# Designing a minibinder for the Streptomyces mini-circle protein

A surface that mixes oily and charged side chains makes competing demands: a partner must cover the hydrocarbon while leaving each charge paired or in water. The site considered here, on the mini-circle protein from Streptomyces, posed this problem, with leucines and aromatic rings lying close to arginines and glutamates. All structures and effects on binding described below came from computational prediction, and none was measured.

The target sequence, possibly one domain of the protein: MPSGWSPLELLKHLAYVERRWLRWGFLGEEMDERTAWGDDDPESGRWQVREDESPAQIRDLFARECAHSRRIVAAAGLQDRAADTGRFPPPAEPPTLSWILFHVLQEYARHAGHLDVVRELTDGRVGE

The starting binder, 87 residues long: QITIEELFAKLTAIAKRIFADDPDDPAFKKVLNASDESSEEQIAVIALDLIRYGFENPDDDYPLSDEDFDIIRQAVKYLKKDNFKKR

Predicted starting complex, target first:
């Protein structure tokens, strides 16, 4: 498989992107790095779906993290700065919500191209 | 080529179609009620919520067309300049 990504692996990765930037980042929800990054080795750059994780569990995880993010955005101003209790503790200068959302958008946009490629390769023929 | 006003209008049109049955979507409401945010910030919010929605619905009920994705990609390209206020 040329891309090397499965749709579920991508979805799990994006769930943790949401958690790291919004819950841990902007909201400053206290959590350790393992909770924020999941079980995968960050140096590999890939989130693995474990044998005991079903498609339904991964979709539910992603939906829950997205729901958290939507609630956070609804309750805040775009120029509000991230809390200092999570990902951006002192002495770092915490970013604004709008800056965070732009970086999350970039992450999705990068993977949107991957998802299109994976779909094309999994069905075997494109535009035939 | 595309102006920020055209891009915002196109993104808004997509959002109105996608969220027609969910008028309480927080991101869409935030864009509609944003009087103090710049157009770039509004574009980031609406584009992110649209693409997030697309990933939430990846099967045959997929609500975003190839044209919709092209508009979202244009939003990301437009925003790649380091124009966002970090501080």
């Amino acid at each position: 498989m040329p891309s090397g990504w499965s749709p579920l692996e991508l979805l799990k990765h994006l769930a943790y992107v949401e958690r790291r930037w919004l819950r841990w980042g902007f909201l400053g929800e206290e959590m350790d790095e393992r909770t924020a990054w999941g079980d995968d080795d960050p140096e590999s750059g890939r989130w693995q779906v474990r044998e005991d994780e079903s498609p339904a569990q991964i979709r539910d995880l992603f939906a829950r993290e997205c729901a958290h993010s939507r609630r956070i955005v609804a309750a805040a101003g775009l120029q509000d700065r991230a809390a200092d209790t999570g990902r951006f503790p002192p002495p770092a200068e915490p970013p604004t919500l709008s800056w965070i959302l732009f970086h999350v958008l970039q992450e999705y946009a990068r993977h949107a191209g991957h998802l299109d490629v994976v779909r094309e390769l999994t069905d075997g023929r494109v535009g035939e | 080529q595309i102006t920020i006003e055209e891009l915002f209008a196109k993104l808004t049109a997509i959002a109105k179609r996608i969220f027609a049955d969910d008028p309480d979507d927080p991101a869409f409401k935030k864009v509609l009620n944003a009087s103090d945010e710049s157009s770039e910030e509004q574009i980031a919010v609406i584009a992110l919520d649209l693409i997030r929605y697309g990933f939430e619905n990846p099967d045959d009920d997929y609500p975003l067309s190839d044209e919709d994705f092209d508009i979202i990609r244009q939003a990301v390209k437009y925003l790649k300049k380091d124009n966002f206020k970090k501080r």

Each variant was made by editing the best design so far.

## The face of binder helix 3

The first variant carried F55V. Binder Phe55, in helix 3, lay among target Leu10, Leu11, Leu14, Phe62, Tyr108 and Leu115. When the edit was applied, predicted binding stayed about flat. Valine reached only Phe62 of that group, and binder Arg52 lost touch with target Tyr108. The contacts did not explain why shedding so much packing cost so little. The starting design was retained.

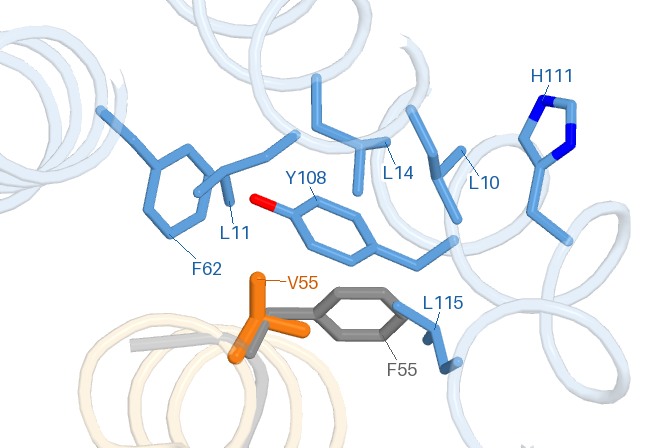
F55V beside target Leu10, Leu11, Leu14, Phe62, Tyr108 and Leu115, with the old side chain gray, the new one orange and target residues blue. These views use one predicted model apiece and draw its polar contacts as dashes; some don't hold up in repeat predictions, and the text doesn't count them.

In P26A/R52Q, binder Pro26 of helix 2 had rested on target Ala74. Binder Arg52 had formed a salt bridge with target Glu18 and lain against Cys66, Tyr108 and the like-charged Arg70. The binder bearing both edits was predicted to engage the target less tightly than the starting design, and was set aside. Ala26 still met target Ala74, and Gln52 hydrogen-bonded to target Glu18, but the binder's tail lost its backbone hydrogen bonds to target Thr96 and some packing on Trp99. Those distant losses may have mattered, though this variant could not assign them to either edit.

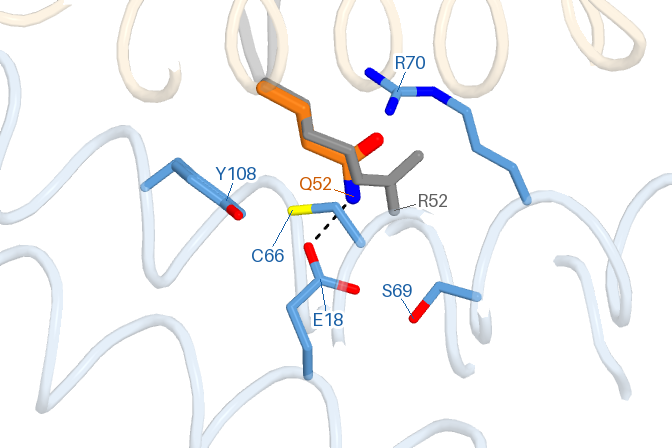
R52Q with target Glu18, Cys66, Ser69, Arg70 and Tyr108.

The binder was next altered by V45W, at a helix 3 valine that touched target Leu78. Its modelled grip stayed much as it was. The indole reached target Leu101 as well as Leu78, while binder helix 2 gave up contacts with target Ala74 and Leu78. Gains and losses may have cancelled, and the edit was not kept.

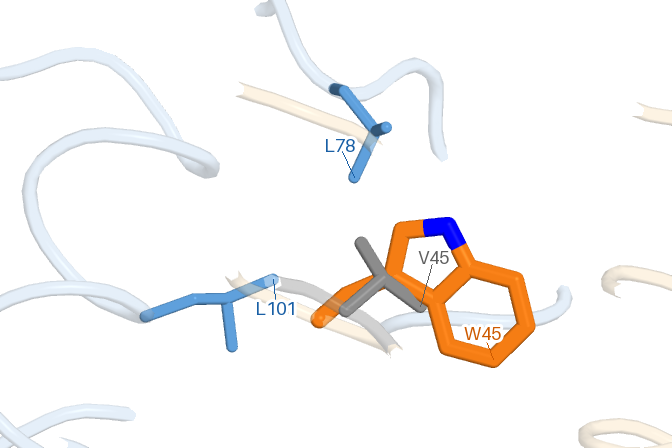
V45W with target Leu78 and Leu101.

A44L changed the neighboring binder alanine, which only grazed target Leu105. Following this edit, the binder was predicted to bind more strongly. Leu44 settled against target Ser98, Leu101, Phe102 and Leu105, and binder Lys80 and Arg87 picked up target Phe102 and Trp99 respectively, although helix 2 lost some packing. Leucine probably filled a hydrophobic space that a methyl group had left open. This variant became the best design so far.

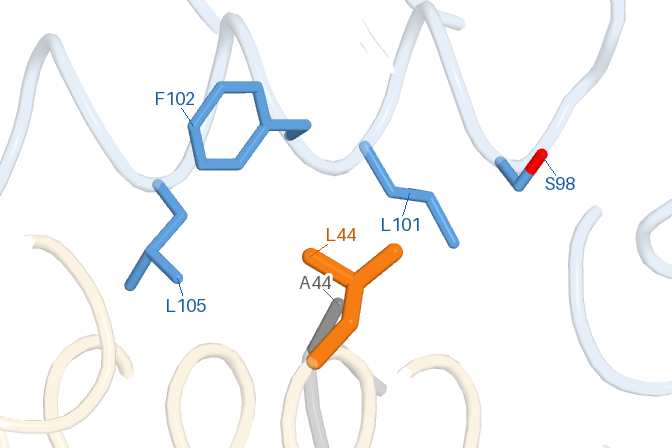
A44L with target Ser98, Leu101, Phe102 and Leu105.

R52Q was then tried alone, replacing the binder arginine that paired with target Glu18 and lay along Cys66, Arg70 and Tyr108. With the edit applied, computed binding remained about level. Gln52 made a hydrogen bond to target Glu18 and still touched Tyr108. Relief of the repulsion from target Arg70 may have offset the lost salt bridge. The binder kept Arg52.

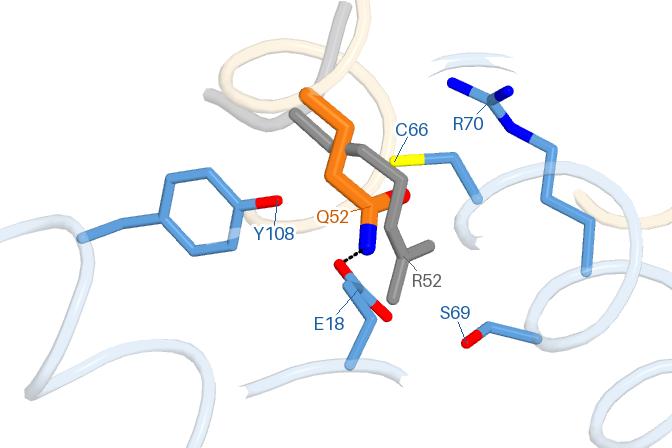
R52Q amid target Glu18, Cys66, Ser69, Arg70 and Tyr108.

## The binder's loops and the central helix

Y62D/K85W altered two binder loop residues: Tyr62, which leaned on target Arg119, and Lys85, whose backbone then hydrogen-bonded to target Trp99. The binder bearing this pair was expected to engage the target about as tightly as the best design so far. Asp62 found no lasting partner, whereas Trp85 lay against target Trp99 and Phe102. Aromatic packing gained in one place possibly balanced that lost in another. Neither edit went forward.

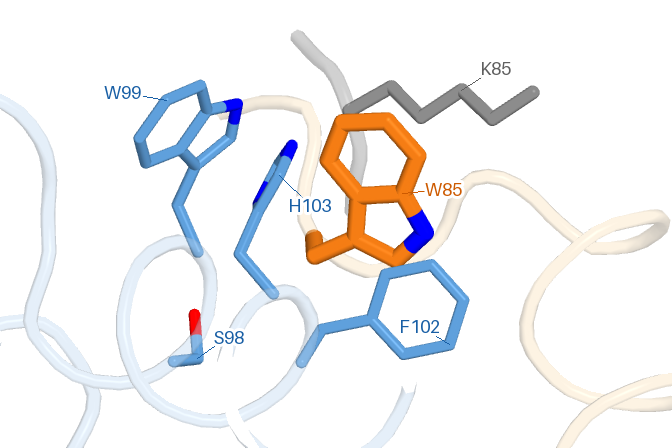
K85W with target Ser98, Trp99, Phe102 and His103, the old binder superimposed on the new pose.

The binder was altered by E37N, at a loop glutamate that just brushed target Leu78. Its predicted hold was essentially unchanged. Asparagine made the same glancing contact, suggesting that the negative charge contributed little here. The edit was dropped.

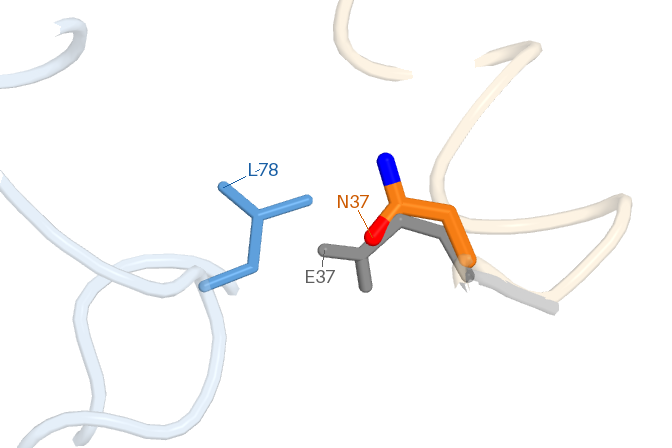
E37N beside target Leu78.

L48W/R52F/F55M/K80H changed much of helix 3 and a loop residue. Binder Leu48 had nestled against target Leu101, Val104, Leu105 and Tyr108, and Arg52 had paired with target Glu18. Binder Phe55 had occupied the leucine-rich patch around target Phe62, and Lys80 had touched target Phe102. Following these edits, the binder was predicted to bind far more weakly. It could not be placed reliably on the target, so no new contacts could be read. Bulky rings at positions 48 and 52 might have crowded the interface or left target Glu18 without a polar partner, but no single edit could be blamed. All were discarded.

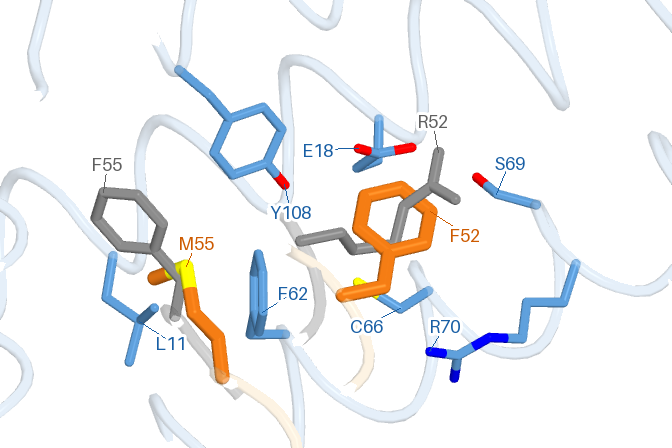
F55M and R52F with target Leu11, Glu18, Phe62, Cys66, Arg70 and Tyr108.

## The flanking helices and the tail

K30A shortened a lysine in binder helix 2 that hydrogen-bonded to the backbone of target Ala76. When it was applied, predicted binding held roughly steady. Ala30 made no persistent contact. The lost bond was probably worth little, as is common where water can substitute. The binder retained Lys30.

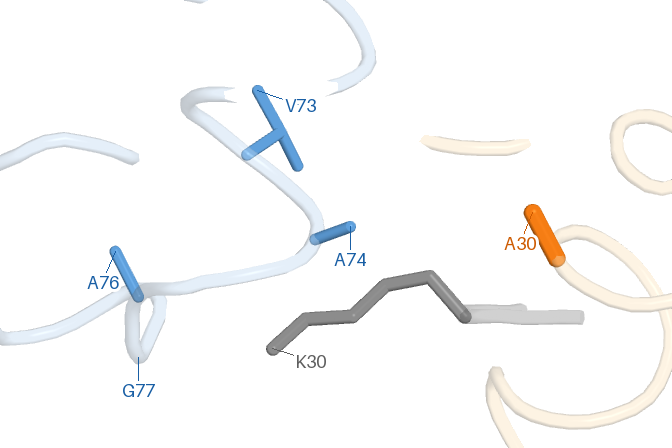
K30A with target Val73, Ala74, Ala76 and Gly77.

P26L/K86I replaced binder Pro26 and Lys86, which at this stage only skimmed target Ala74 and Trp99 respectively. The binder bearing these edits engaged the target less tightly, in the prediction, than the best design so far. Leu26 pressed on target Ala74 and Ile86 on target Ser98, while binder Arg87 lost its contact with target Trp99. A branched residue may have disturbed the tail, or the proline may have helped shape the start of helix 2, but the contacts did not settle the matter. The pair was rejected.

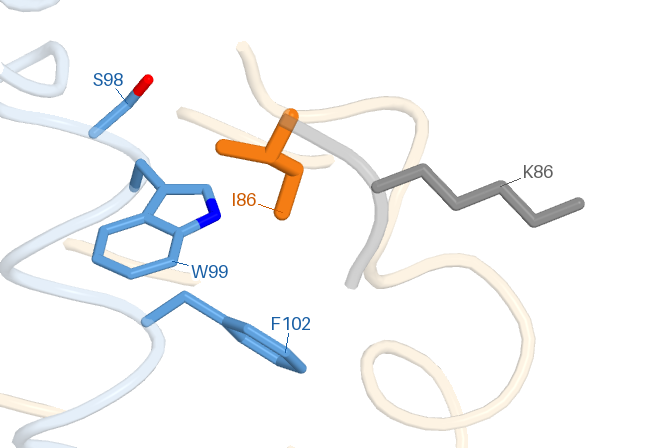
K86I with target Ser98, Trp99 and Phe102, the old binder superimposed on the new pose.

The binder was then altered by S39I/R73M. Its Ser39, in helix 3, had no stable target contact, and its Arg73, in helix 4, scarcely reached target Ala112. The modelled grip was thereby tightened. Ile39 likewise stayed off the target, but Met73 covered target Ala109 and Ala112, and binder Lys30 and Asp49 gained packing with target Val73 and Arg70 respectively. A flexible, uncharged side chain plausibly suited the alanine methyl groups better than arginine did, although an indirect effect of S39I could not be excluded. Both edits were carried forward.

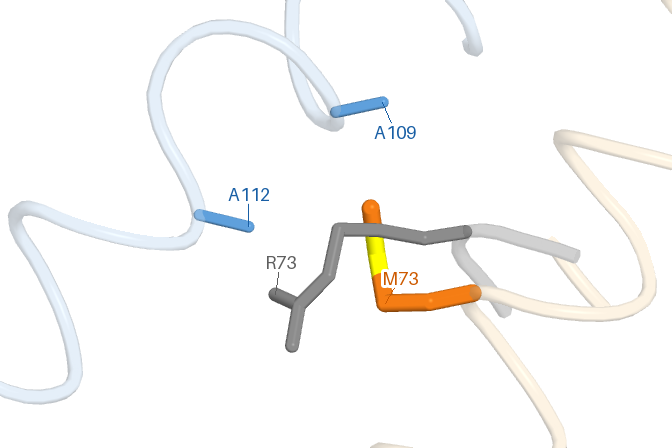
R73M with target Ala109 and Ala112.

P26V replaced the binder proline, which now rested against target Arg70. Following the edit, the binder was computed to bind about as strongly as before. Val26 touched target Arg70 and Ala74, but the salt bridge from binder Asp25 to that arginine disappeared, perhaps offsetting the gain. Proline therefore seemed replaceable, though it stayed in the design.

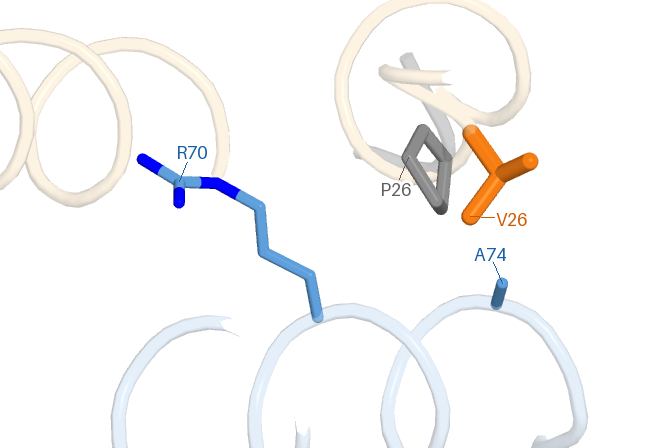
P26V with target Arg70 and Ala74.

## The rim of the site

In D24S/F28I/P58F/N83G, binder Asp24 in a loop and Phe28 in helix 2 had lacked steady target partners. Among the binder's other loop residues, Pro58 had lightly touched target Leu115 and Arg119, and Asn83 had grazed target Phe102. When these edits were applied, predicted binding went up. Phe58 spread across target Pro7, Leu11 and Leu115, and its backbone hydrogen-bonded to target Arg119. The other new residues made no lasting contact, but binder Ala27 now met target Arg70 and Val73. Covering more hydrophobic surface was a plausible cause, although the accompanying edits could have helped by adjusting the fold. The whole set entered the best design so far.

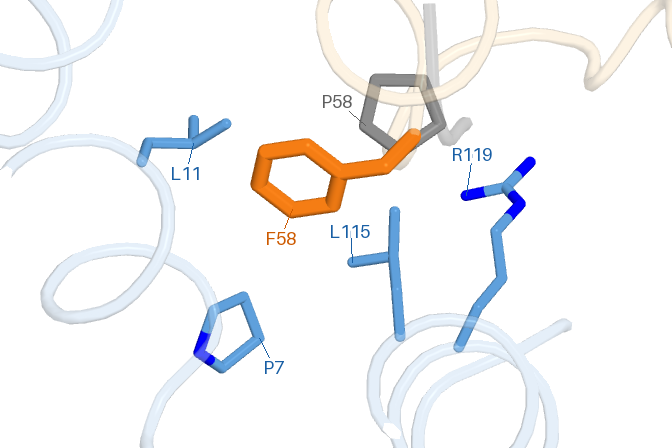
P58F with target Pro7, Leu11, Leu115 and Arg119.

D25F/E37G/V45A/F58L came next. Binder Asp25 had formed a salt bridge with target Arg70, Glu37 had touched target Leu78, and Val45 had met target Val73 and Leu78. Binder Phe58 had made the contacts just described. The binder bearing these edits was predicted to engage the target about as tightly as the best design so far. Phe25 lay against target Arg70, binder Gly37 and Ala45 lost contact, and Leu58 kept target Leu11 and Leu115. Binder Asp36 gained packing and a hydrogen bond to the backbone of target Leu78, which may have compensated. The set was not adopted.

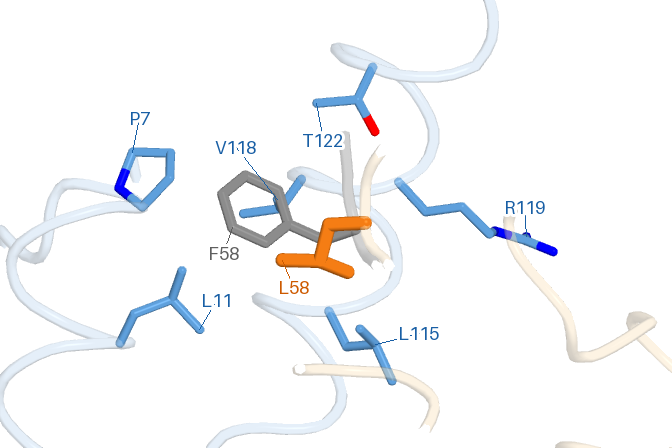
F58L with target Pro7, Leu11, Leu115, Val118, Arg119 and Thr122.

The binder was altered by R52Q/G54K in helix 3, where Arg52 still paired with target Glu18 and Gly54 had no regular partner. Its computed grip remained about the same. Gln52 again hydrogen-bonded to target Glu18 and touched Cys66 and Tyr108, while binder Lys54 stayed out of contact. A neutral hydrogen-bond donor again appeared adequate at position 52. Neither edit was kept.

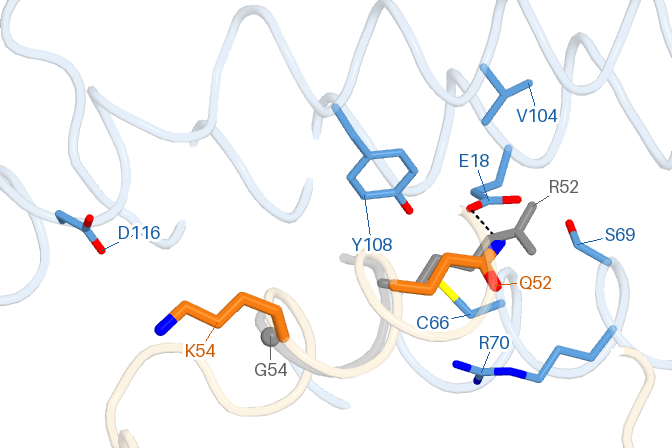
R52Q and G54K with target Glu18, Cys66, Arg70, Tyr108 and Asp116.

K77R exchanged a lysine in binder helix 4 that had no sustained contact with the target. Following this edit, the binder was expected to bind about as strongly as before. Arg77 also found no partner, which probably explained the indifference. A salt bridge appeared between binder Asp66 and target Arg119 without evident benefit, and the edit was left out.

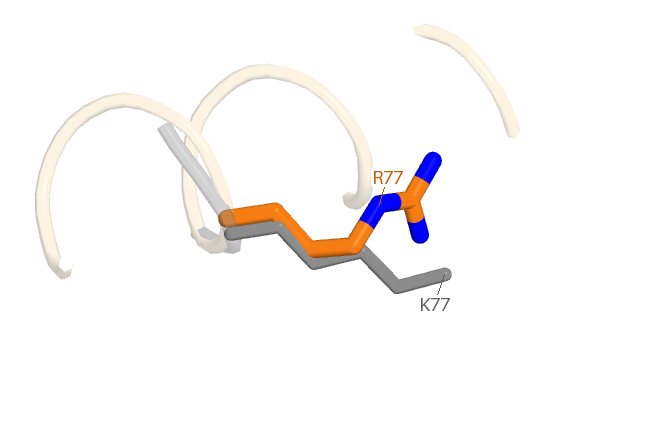
K77R on the binder, with no target residue near enough to be drawn.

## The interface as a whole

The best design overall combined A44L, S39I/R73M and D24S/F28I/P58F/N83G. It was predicted to bind far better than the starting design, with a confidently modelled interface.

Its sequence: QITIEELFAKLTAIAKRIFADDPSDPAIKKVLNASDESIEEQILVIALDLIRYGFENFDDDYPLSDEDFDIIMQAVKYLKKDGFKKR

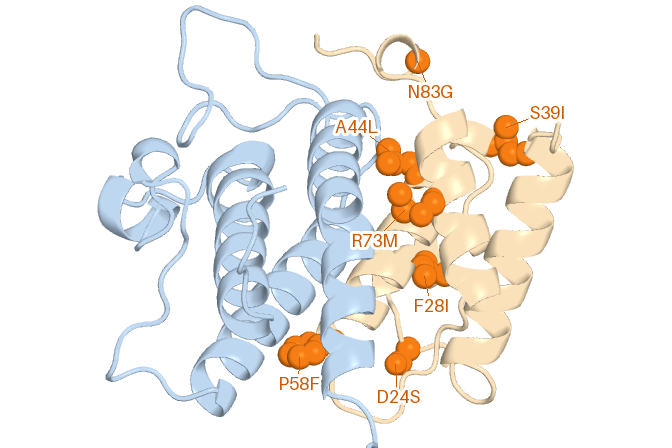
The whole final complex, with the target pale blue, the binder pale orange and side chains that differ from the start as orange spheres.

The predictions favored a hydrophobic face on binder helix 3, where Leu44, Leu48, Ile51 and Phe55 followed the target surface from Leu101 and Phe102 past Tyr108 to Leu11. Leucine at position 44 was the only gain traced to a single edit. The other gains came with nonpolar side chains at the margins: methionine at 73 near target Ala109, and phenylalanine at 58 over target Leu11 and Leu115, where leucine also served in one combination. Each replaced a residue that had only just reached the target.

Around this face, the favored design matched the target's polar groups. Binder position 52 accepted arginine or glutamine opposite target Glu18, binder Asp25, Asp49 and Glu56 paired with target Arg70, and the tail's backbone bonded to target Thr96. Extra bulk at binder position 45 and single edits at 26, 30, 37 and 77 brought no predicted advantage, and even position 55 tolerated valine.

The predictions disfavored rebuilding binder positions 48, 52, 55 and 80 together with large rings at the first two, as well as P26A/R52Q and P26L/K86I, both of which cost tail contacts. They favored preserving the central face, a polar partner for target Glu18 and the seating of the tail, while extending nonpolar side chains onto target surface that was still thinly covered.